# Side-chain chemistry at an antibody interface with a thiol-disulfide isomerase

The site on this Bacteroidota thiol-disulfide isomerase posed a mixed chemical problem: aromatic rings and exposed loop backbone lay among both acidic and basic side chains. An antibody Fv had to cover this surface while compensating for the water it displaced from polar groups. All structures and binding outcomes were computed, and none was measured.

Target sequence: MKVLLIALSCLWTFTTPVWETDFEKARQTAVNNHHLILLNFSGSDWCGPCIRLKNEFFNNTAFLTFADQQLVLLNADFPRSKKNQLSKEQQKRNDSLADKYNPEGHFPYTLLLDENGKVLKTWEGIPNTTPEGFVDQLKNTFHATGK

Starting Fv: VH: EVQLVESGGGLIQPGGSLRLSCVVSGFTVSFHYMSWIRQAPGKGLEWVSVIDQEGGTKYADSVKGRFTISRDSSQNTLYLQMNSLRAEDTAVYYCARDQIRGGAWGQGTLVTVSS VL: DIQMTQSPSPLSASVGDRVTITCQASQDIGYRLNWYQQKPGKAPKLLIHDTDTLQAGVPSRFSGSGSGTDFTFTISSLQPEDIATYYCQQPLDYPYTFGGGTKVEIK

In silico complex, binder last:
Amino acid sequence: MKVLLIALSCLWTFTTPVWETDFEKARQTAVNNHHLILLNFSGSDWCGPCIRLKNEFFNNTAFLTFADQQLVLLNADFPRSKKNQLSKEQQKRNDSLADKYNPEGHFPYTLLLDENGKVLKTWEGIPNTTPEGFVDQLKNTFHATGK
Amino acid sequence: EVQLVESGGGLIQPGGSLRLSCVVSGFTVSFHYMSWIRQAPGKGLEWVSVIDQEGGTKYADSVKGRFTISRDSSQNTLYLQMNSLRAEDTAVYYCARDQIRGGAWGQGTLVTVSS
Amino acid sequence: DIQMTQSPSPLSASVGDRVTITCQASQDIGYRLNWYQQKPGKAPKLLIHDTDTLQAGVPSRFSGSGSGTDFTFTISSLQPEDIATYYCQQPLDYPYTFGGGTKVEIK
């Protein structure tokens, strides 16, 4: 029983989608797979609403199913504590994304982009809907891009 | 355009109370950490207090128990309630948006605590 | 609390001079150090965040460097409009703390 549970945990720990941290890699993946990009600006170690958004929306099963099929997930994190400081290179990449997509510095701030980085839809803070309703908004925007 | 406008400063006797206001435009106050910083005449800058997006607060030891930071999201306004004022609280008080990515400061309001 | 020690203060220099201000943190703050400019009668203005990243619209003659506990702010060629007091600040831990300031004057 313990061996089976440990083996299942090790083999199946990757049910959670990978969030990219490099825009050019995310964009190239989106082009290759005909996906859209979901870009999230987060303060992972200080922003309470950011933590709730992740736990309630981005970890929701309906979201994960849709994201696996149709999205490249891109995270631009701005941690505060010393132990969580990003490399200067990563911090500069996140700063460049924020300069372009989040100039007002809202946290959390979520954008749906096409593969060329064009903004299709935005959410400030936690979406004012259910997690399933959020996925419906993603689906509706995806259908509108029908190209 | 981002603007922060402080008001409510003035002359007050020791032991008195005063409430400062900071009206914000160009961004939503509840999406940011918001701080008060003060500068005594001819002196340097001293952080006073912060409020986070969920209403959590922190205070400098020098003001803890006497000052209360709060906000009204419907009016996009930050407040500092100052009680039991002392002469050493004399300063220009600035409201500011959190400096993780961008600093935006108001022009300040002067509080003078004198007999 | 993290103490920030700034030098020199004050500083007199001629137009065109290279100006260097140093800031020392009482403990390792990584790269989390900001530089502010305060002109007389005005609110402080953020020039540089995270050691070396210039805010939009800040002239390239301003620069920053350092890491850990030792940081440097440089004006490569001092201009008359650069007369101000400059503050370093750590935004790592509450209370956020500032250096004592360096008043830069034209001689």

The prefixes H: and L: mark the antibody's heavy and light chains, and unprefixed residues belong to the target. Numbering is sequential along each chain.

## H:Gln53Met, H:Arg101Tyr and L:Asp50Ile

With these mutations, interaction with the target was predicted to be disfavoured relative to the starting parent sequence. H:Tyr101 still touched Phe78 but lost the arginine's salt bridges to helical Asp95 and Asp99. H:Met53 traded a hydrogen bond to the Phe107 backbone for packing against Trp46 and Cys47. L:Ile50 removed a like charge near Asp95, but the lost polar contacts probably outweighed that relief.

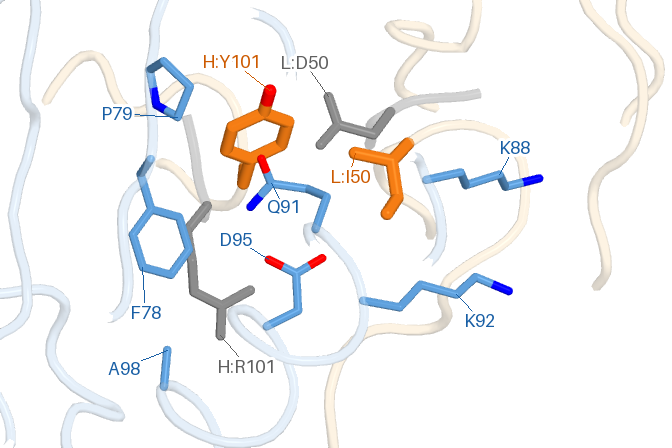
H:Arg101Tyr and L:Asp50Ile near Phe78, Gln91 and Asp95, with old side chains gray, new ones orange and target residues blue. The close-ups each come from a single predicted structure, whose polar contacts are dashed; a bond that most other predictions lack is treated as absent in the text.

## H:Arg101Gln and L:Asp52Phe

Computationally, this mutant bound far less favourably than the parent sequence. It could not be placed reliably, leaving its contacts unknown. Both mutations removed complementary charges, a plausible cause: H:Arg101 in CDR-H3 had paired with Asp95 and Asp99, and L:Asp52 in CDR-L2 with Lys88 and Lys92.

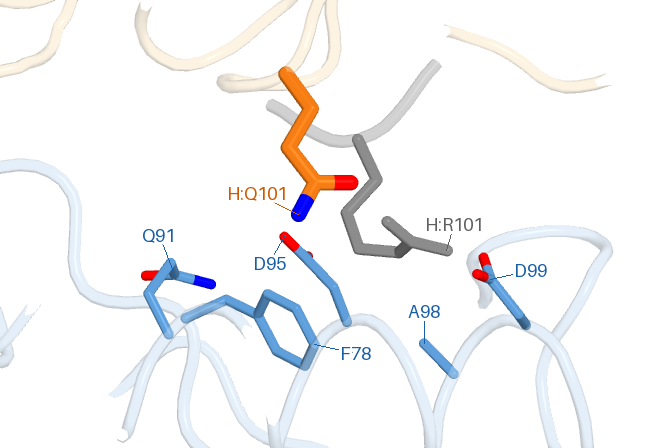
H:Arg101Gln laid onto the parent pose, near Phe78, Asp95 and Asp99.

## H:Asp98His and L:Ile29Phe

This pair gave a large loss of predicted affinity and no dependable pose. H:Asp98 in CDR-H3 had formed a salt bridge with Arg80, which a mostly neutral histidine would replace poorly. L:Ile29 had bonded to Gln85 through its backbone, so the contribution of its side chain was unclear.

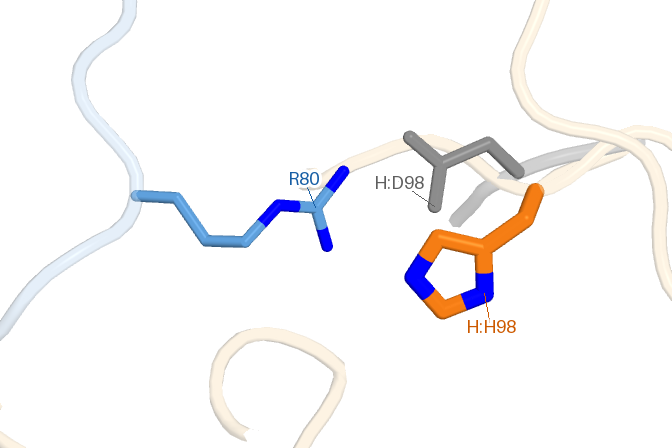
H:Asp98His laid onto the parent pose beside Arg80.

## H:Phe31Lys and L:Gly30Val

When it came to these mutations, modelled binding improved. In CDR-H1, H:Phe31 had rested against His106 and Glu124, whereas lysine formed a salt bridge with that strand glutamate. In CDR-L1, valine packed against Gln85, which glycine had only grazed. Either change could have helped, and both entered the parent sequence.

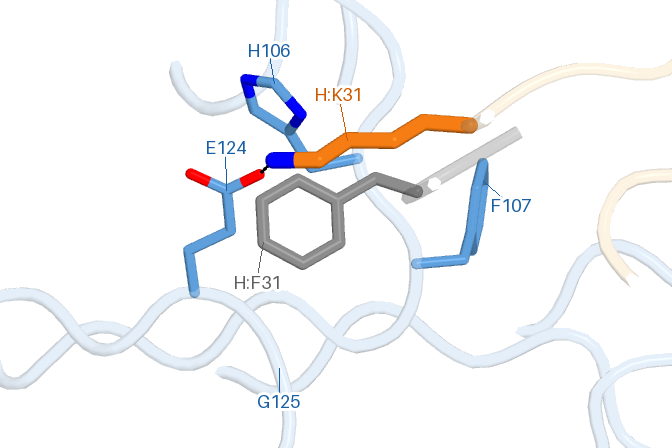
H:Phe31Lys near His106, Phe107 and Glu124.

## H:Tyr33Arg and L:Tyr31Phe

In this mutant, the predicted interaction was strongly disfavoured. H:Tyr33 had lain against Trp46 and Arg80; arginine kept the tryptophan contact but brought positive charge beside Arg80. L:Phe31, lacking the hydroxyl, lost the hydrogen bond to the Leu86 backbone and retained packing only with Gln91. Repulsion and lost anchoring may both have contributed.

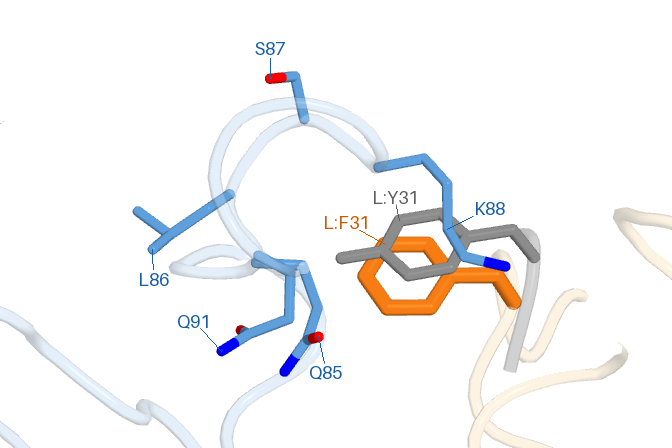
L:Tyr31Phe near Leu86, Ser87, Lys88 and Gln91.

## L:Arg32Glu and L:Thr53Ser

The Fv carrying this pair was computed to bind much less favourably than the parent sequence. Charge reversal in CDR-L1 preserved hydrogen bonding to Gln85 but gave up the arginine's bond and packing with Gln91. L:Ser53 was as peripheral as the threonine, making the reversal the likelier cause.

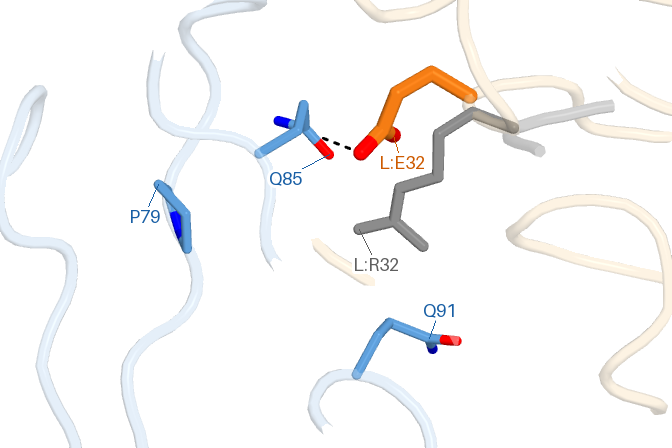
L:Arg32Glu near Pro79, Gln85 and Gln91.

## L:Asp50Phe and L:Tyr94Leu

These mutations led to a steep fall in predicted affinity. L:Phe50 replaced an acid close to Asp95 with packing against Lys88 and Gln91, while L:Leu94 in CDR-L3 lost the tyrosine's hydrogen bond to Arg80. The pose also shifted and L:Tyr31 lost its bond to Leu86, so the damage may have extended beyond the mutated sites.

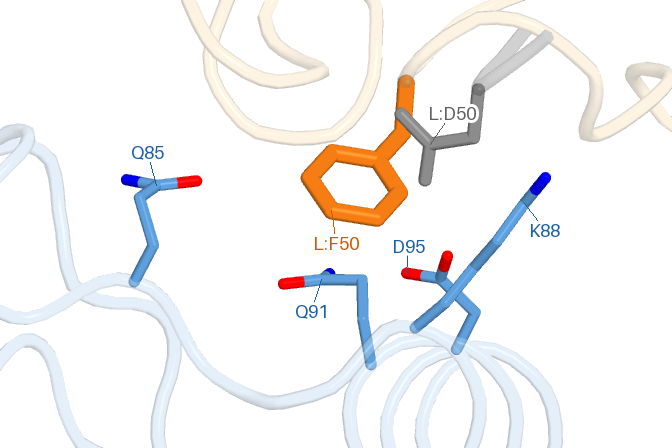
L:Asp50Phe near Lys88, Gln91 and Asp95.

## H:Lys31Phe and L:Thr51Asp

As for this mutant, modelled binding weakened. Restoring phenylalanine reduced the Glu124 salt bridge to simple packing, while L:Asp51 gained a bridge to Lys88, which threonine had scarcely reached. The result suggested that H:Lys31 was useful, although a cost from the added acid could not be excluded.

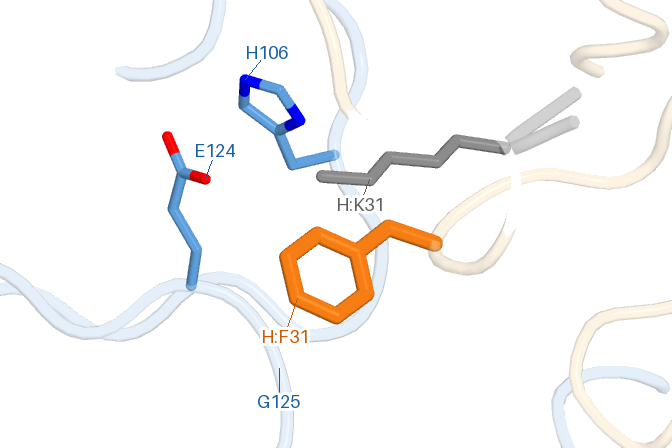
H:Lys31Phe near His106 and Glu124.

## H:Tyr33Phe, L:Asp50Glu and L:Tyr94His

Under these mutations, binding was predicted to be heavily disfavoured, and no trustworthy pose emerged. Both tyrosines had contacted Arg80, and L:Glu50 retained the negative charge that had sat near Asp95. Disturbance around Arg80 was possible, but the cause remained unresolved.

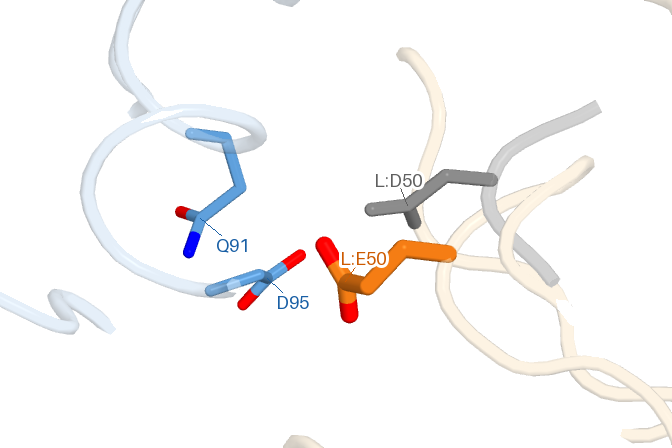
L:Asp50Glu near Gln91 and Asp95.

## H:Asp98Glu and L:Asp52Trp

Computationally, this mutant bound far worse than the parent sequence, and its placement was uncertain. Tryptophan could not reproduce the salt bridges from L:Asp52 to Lys88 and Lys92. H:Glu98 kept its charge, but the extra methylene may have spoiled the fit to Arg80.

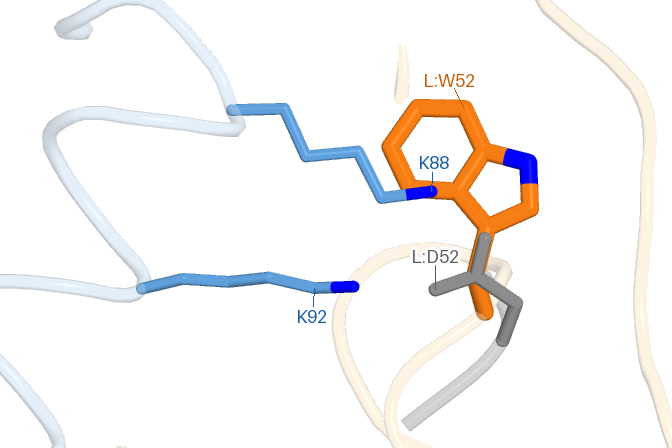
L:Asp52Trp laid onto the parent pose beside Lys88 and Lys92.

## H:Tyr33Asp, H:Asp98Ile and L:Thr51Ala

This combination produced a loss of predicted affinity. H:Ile98 gave up the salt bridge and backbone hydrogen bond to Arg80, and H:Asp33 only brushed Trp46 and Arg80, where tyrosine had packed. L:Ala51 lost a marginal contact with Lys88. A weaker hold on Arg80 was a likely explanation.

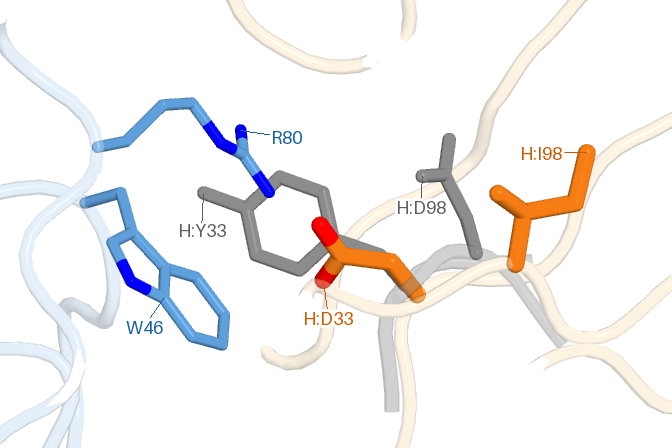
H:Tyr33Asp and H:Asp98Ile near Trp46 and Arg80, with the parent laid onto the new pose.

## H:His32Phe, H:Tyr33Asp and H:Glu54Asp

For this mutant, predicted binding strengthened. H:Phe32 lost the histidine's bond to the Glu104 backbone but lay against His106 as well as Gly105. In CDR-H2, H:Asp54 formed a salt bridge with helical Arg52, whereas glutamate had only skimmed Gly48 and Pro49 in the parent. H:Asp33 kept contact with Trp46, but it had also appeared in a losing mutant, and its own effect was unknown. All three were carried forward.

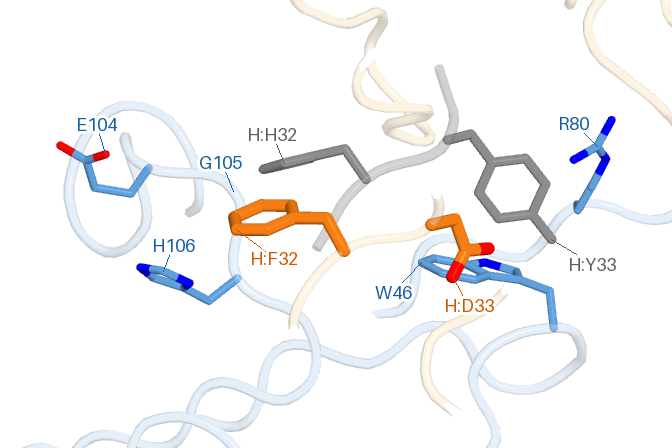
H:His32Phe and H:Tyr33Asp near Trp46, Arg80, Gly105 and His106.

## H:Ile100Pro and H:Gly102Ala

With these CDR-H3 mutations, the modelled interaction was favoured. H:Ile100 had touched Trp46, Arg80 and Phe107; proline sat against Trp46 and Phe78. H:Ala102 reached Gly105, where glycine had made no stable contact, and neighbouring H:Asp98 and H:Gln99 gained hydrogen bonds to Arg80 and Gly105, respectively. Both replacements restrict backbone motion and may have steadied the loop. The pair joined the parent sequence.

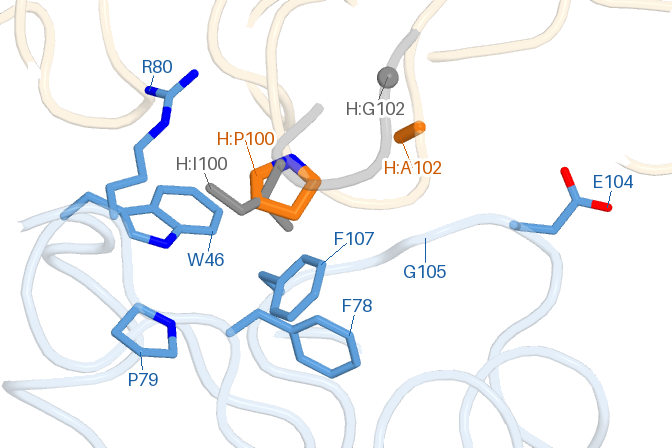
H:Ile100Pro and H:Gly102Ala near Trp46, Phe78 and Gly105.

## H:Pro100Val and L:Tyr31Leu

The Fv carrying these mutations was computed to bind far less well than the parent sequence, with no reliable pose. Valine removed the proline ring that had met Trp46 and Phe78. Leucine lacked the hydroxyl that had bonded to Leu86 and the ring that had lain along Ser87, Lys88 and Gln91. Either loss could have mattered.

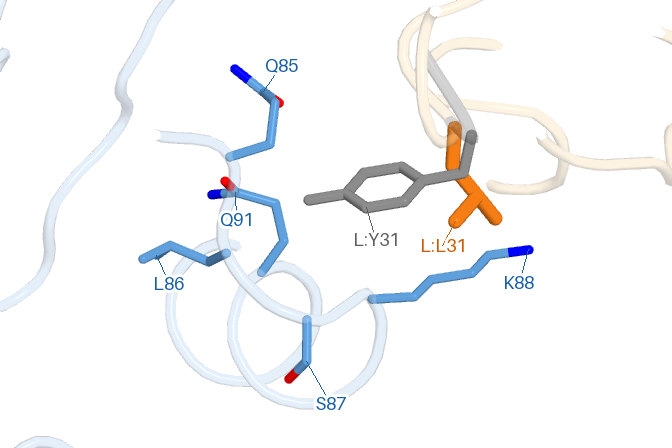
L:Tyr31Leu laid onto the parent pose, near Leu86, Lys88 and Gln91.

## H:Asp54Glu, H:Asp98Glu and L:Asp93Glu

Lengthening these acids lowered predicted affinity. H:Glu54 retained the Arg52 salt bridge, and L:Glu93 lost only a faint contact with Ser81. H:Glu98 no longer held Arg80, suggesting that side-chain length mattered there even with the charge preserved.

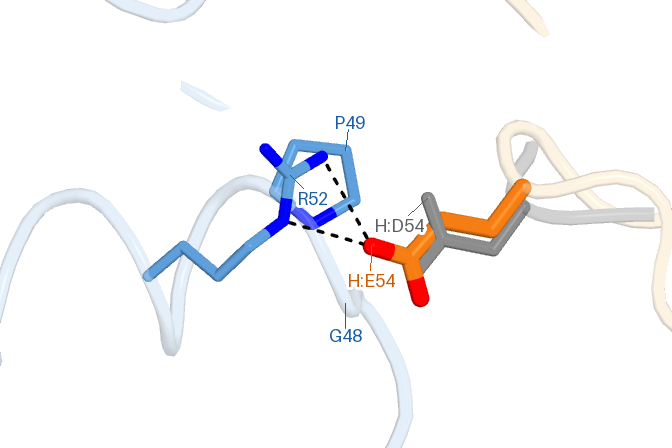
H:Asp54Glu near Gly48, Pro49 and Arg52.

## The resulting Fv and the target's preferences

The best design combined H:Phe31Lys, H:His32Phe, H:Tyr33Asp, H:Glu54Asp, H:Ile100Pro, H:Gly102Ala and L:Gly30Val. It was predicted to bind far better than the starting Fv, through a confidently modelled interface in which H:Asp33 also paired with Arg80.

Final Fv: VH: EVQLVESGGGLIQPGGSLRLSCVVSGFTVSKFDMSWIRQAPGKGLEWVSVIDQDGGTKYADSVKGRFTISRDSSQNTLYLQMNSLRAEDTAVYYCARDQPRAGAWGQGTLVTVSS VL: DIQMTQSPSPLSASVGDRVTITCQASQDIVYRLNWYQQKPGKAPKLLIHDTDTLQAGVPSRFSGSGSGTDFTFTISSLQPEDIATYYCQQPLDYPYTFGGGTKVEIK

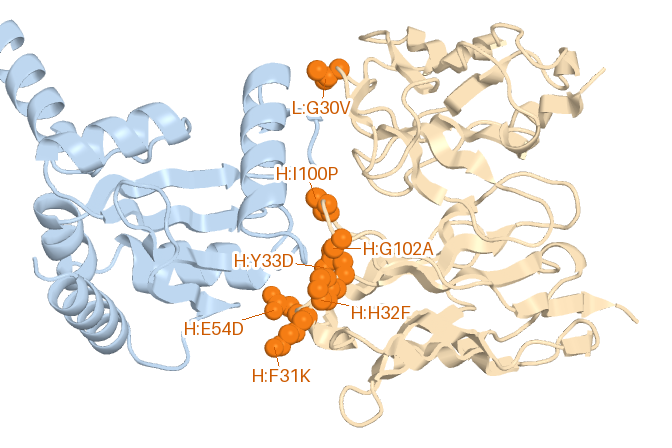
The final complex, with the target pale blue, the binder pale orange and side chains differing from the start as orange spheres.

Because mutations were made in groups, preferences at single positions remained inferences. The predictions favoured locally matched charges: aspartates at H:33 and H:98 for Arg80, at H:54 for Arg52 and at L:52 for Lys88 and Lys92, with H:Lys31 facing Glu124 and H:Arg101 facing Asp95 and Asp99. They favoured nonpolar packing from H:Phe32 on His106, H:Pro100 on Trp46 and Phe78, and H:Ala102 on Gly105, together with hydrogen bonds from L:Tyr31, L:Arg32 and L:Tyr94 to the target's loop residues.

The predictions argued against removing those paired charges or hydrogen-bonding groups, lengthening H:Asp98, or placing a cation beside Arg80. Hydrophobic replacements for L:Asp50 relieved an apparent repulsion, but did not rescue mutants that sacrificed polar contacts elsewhere.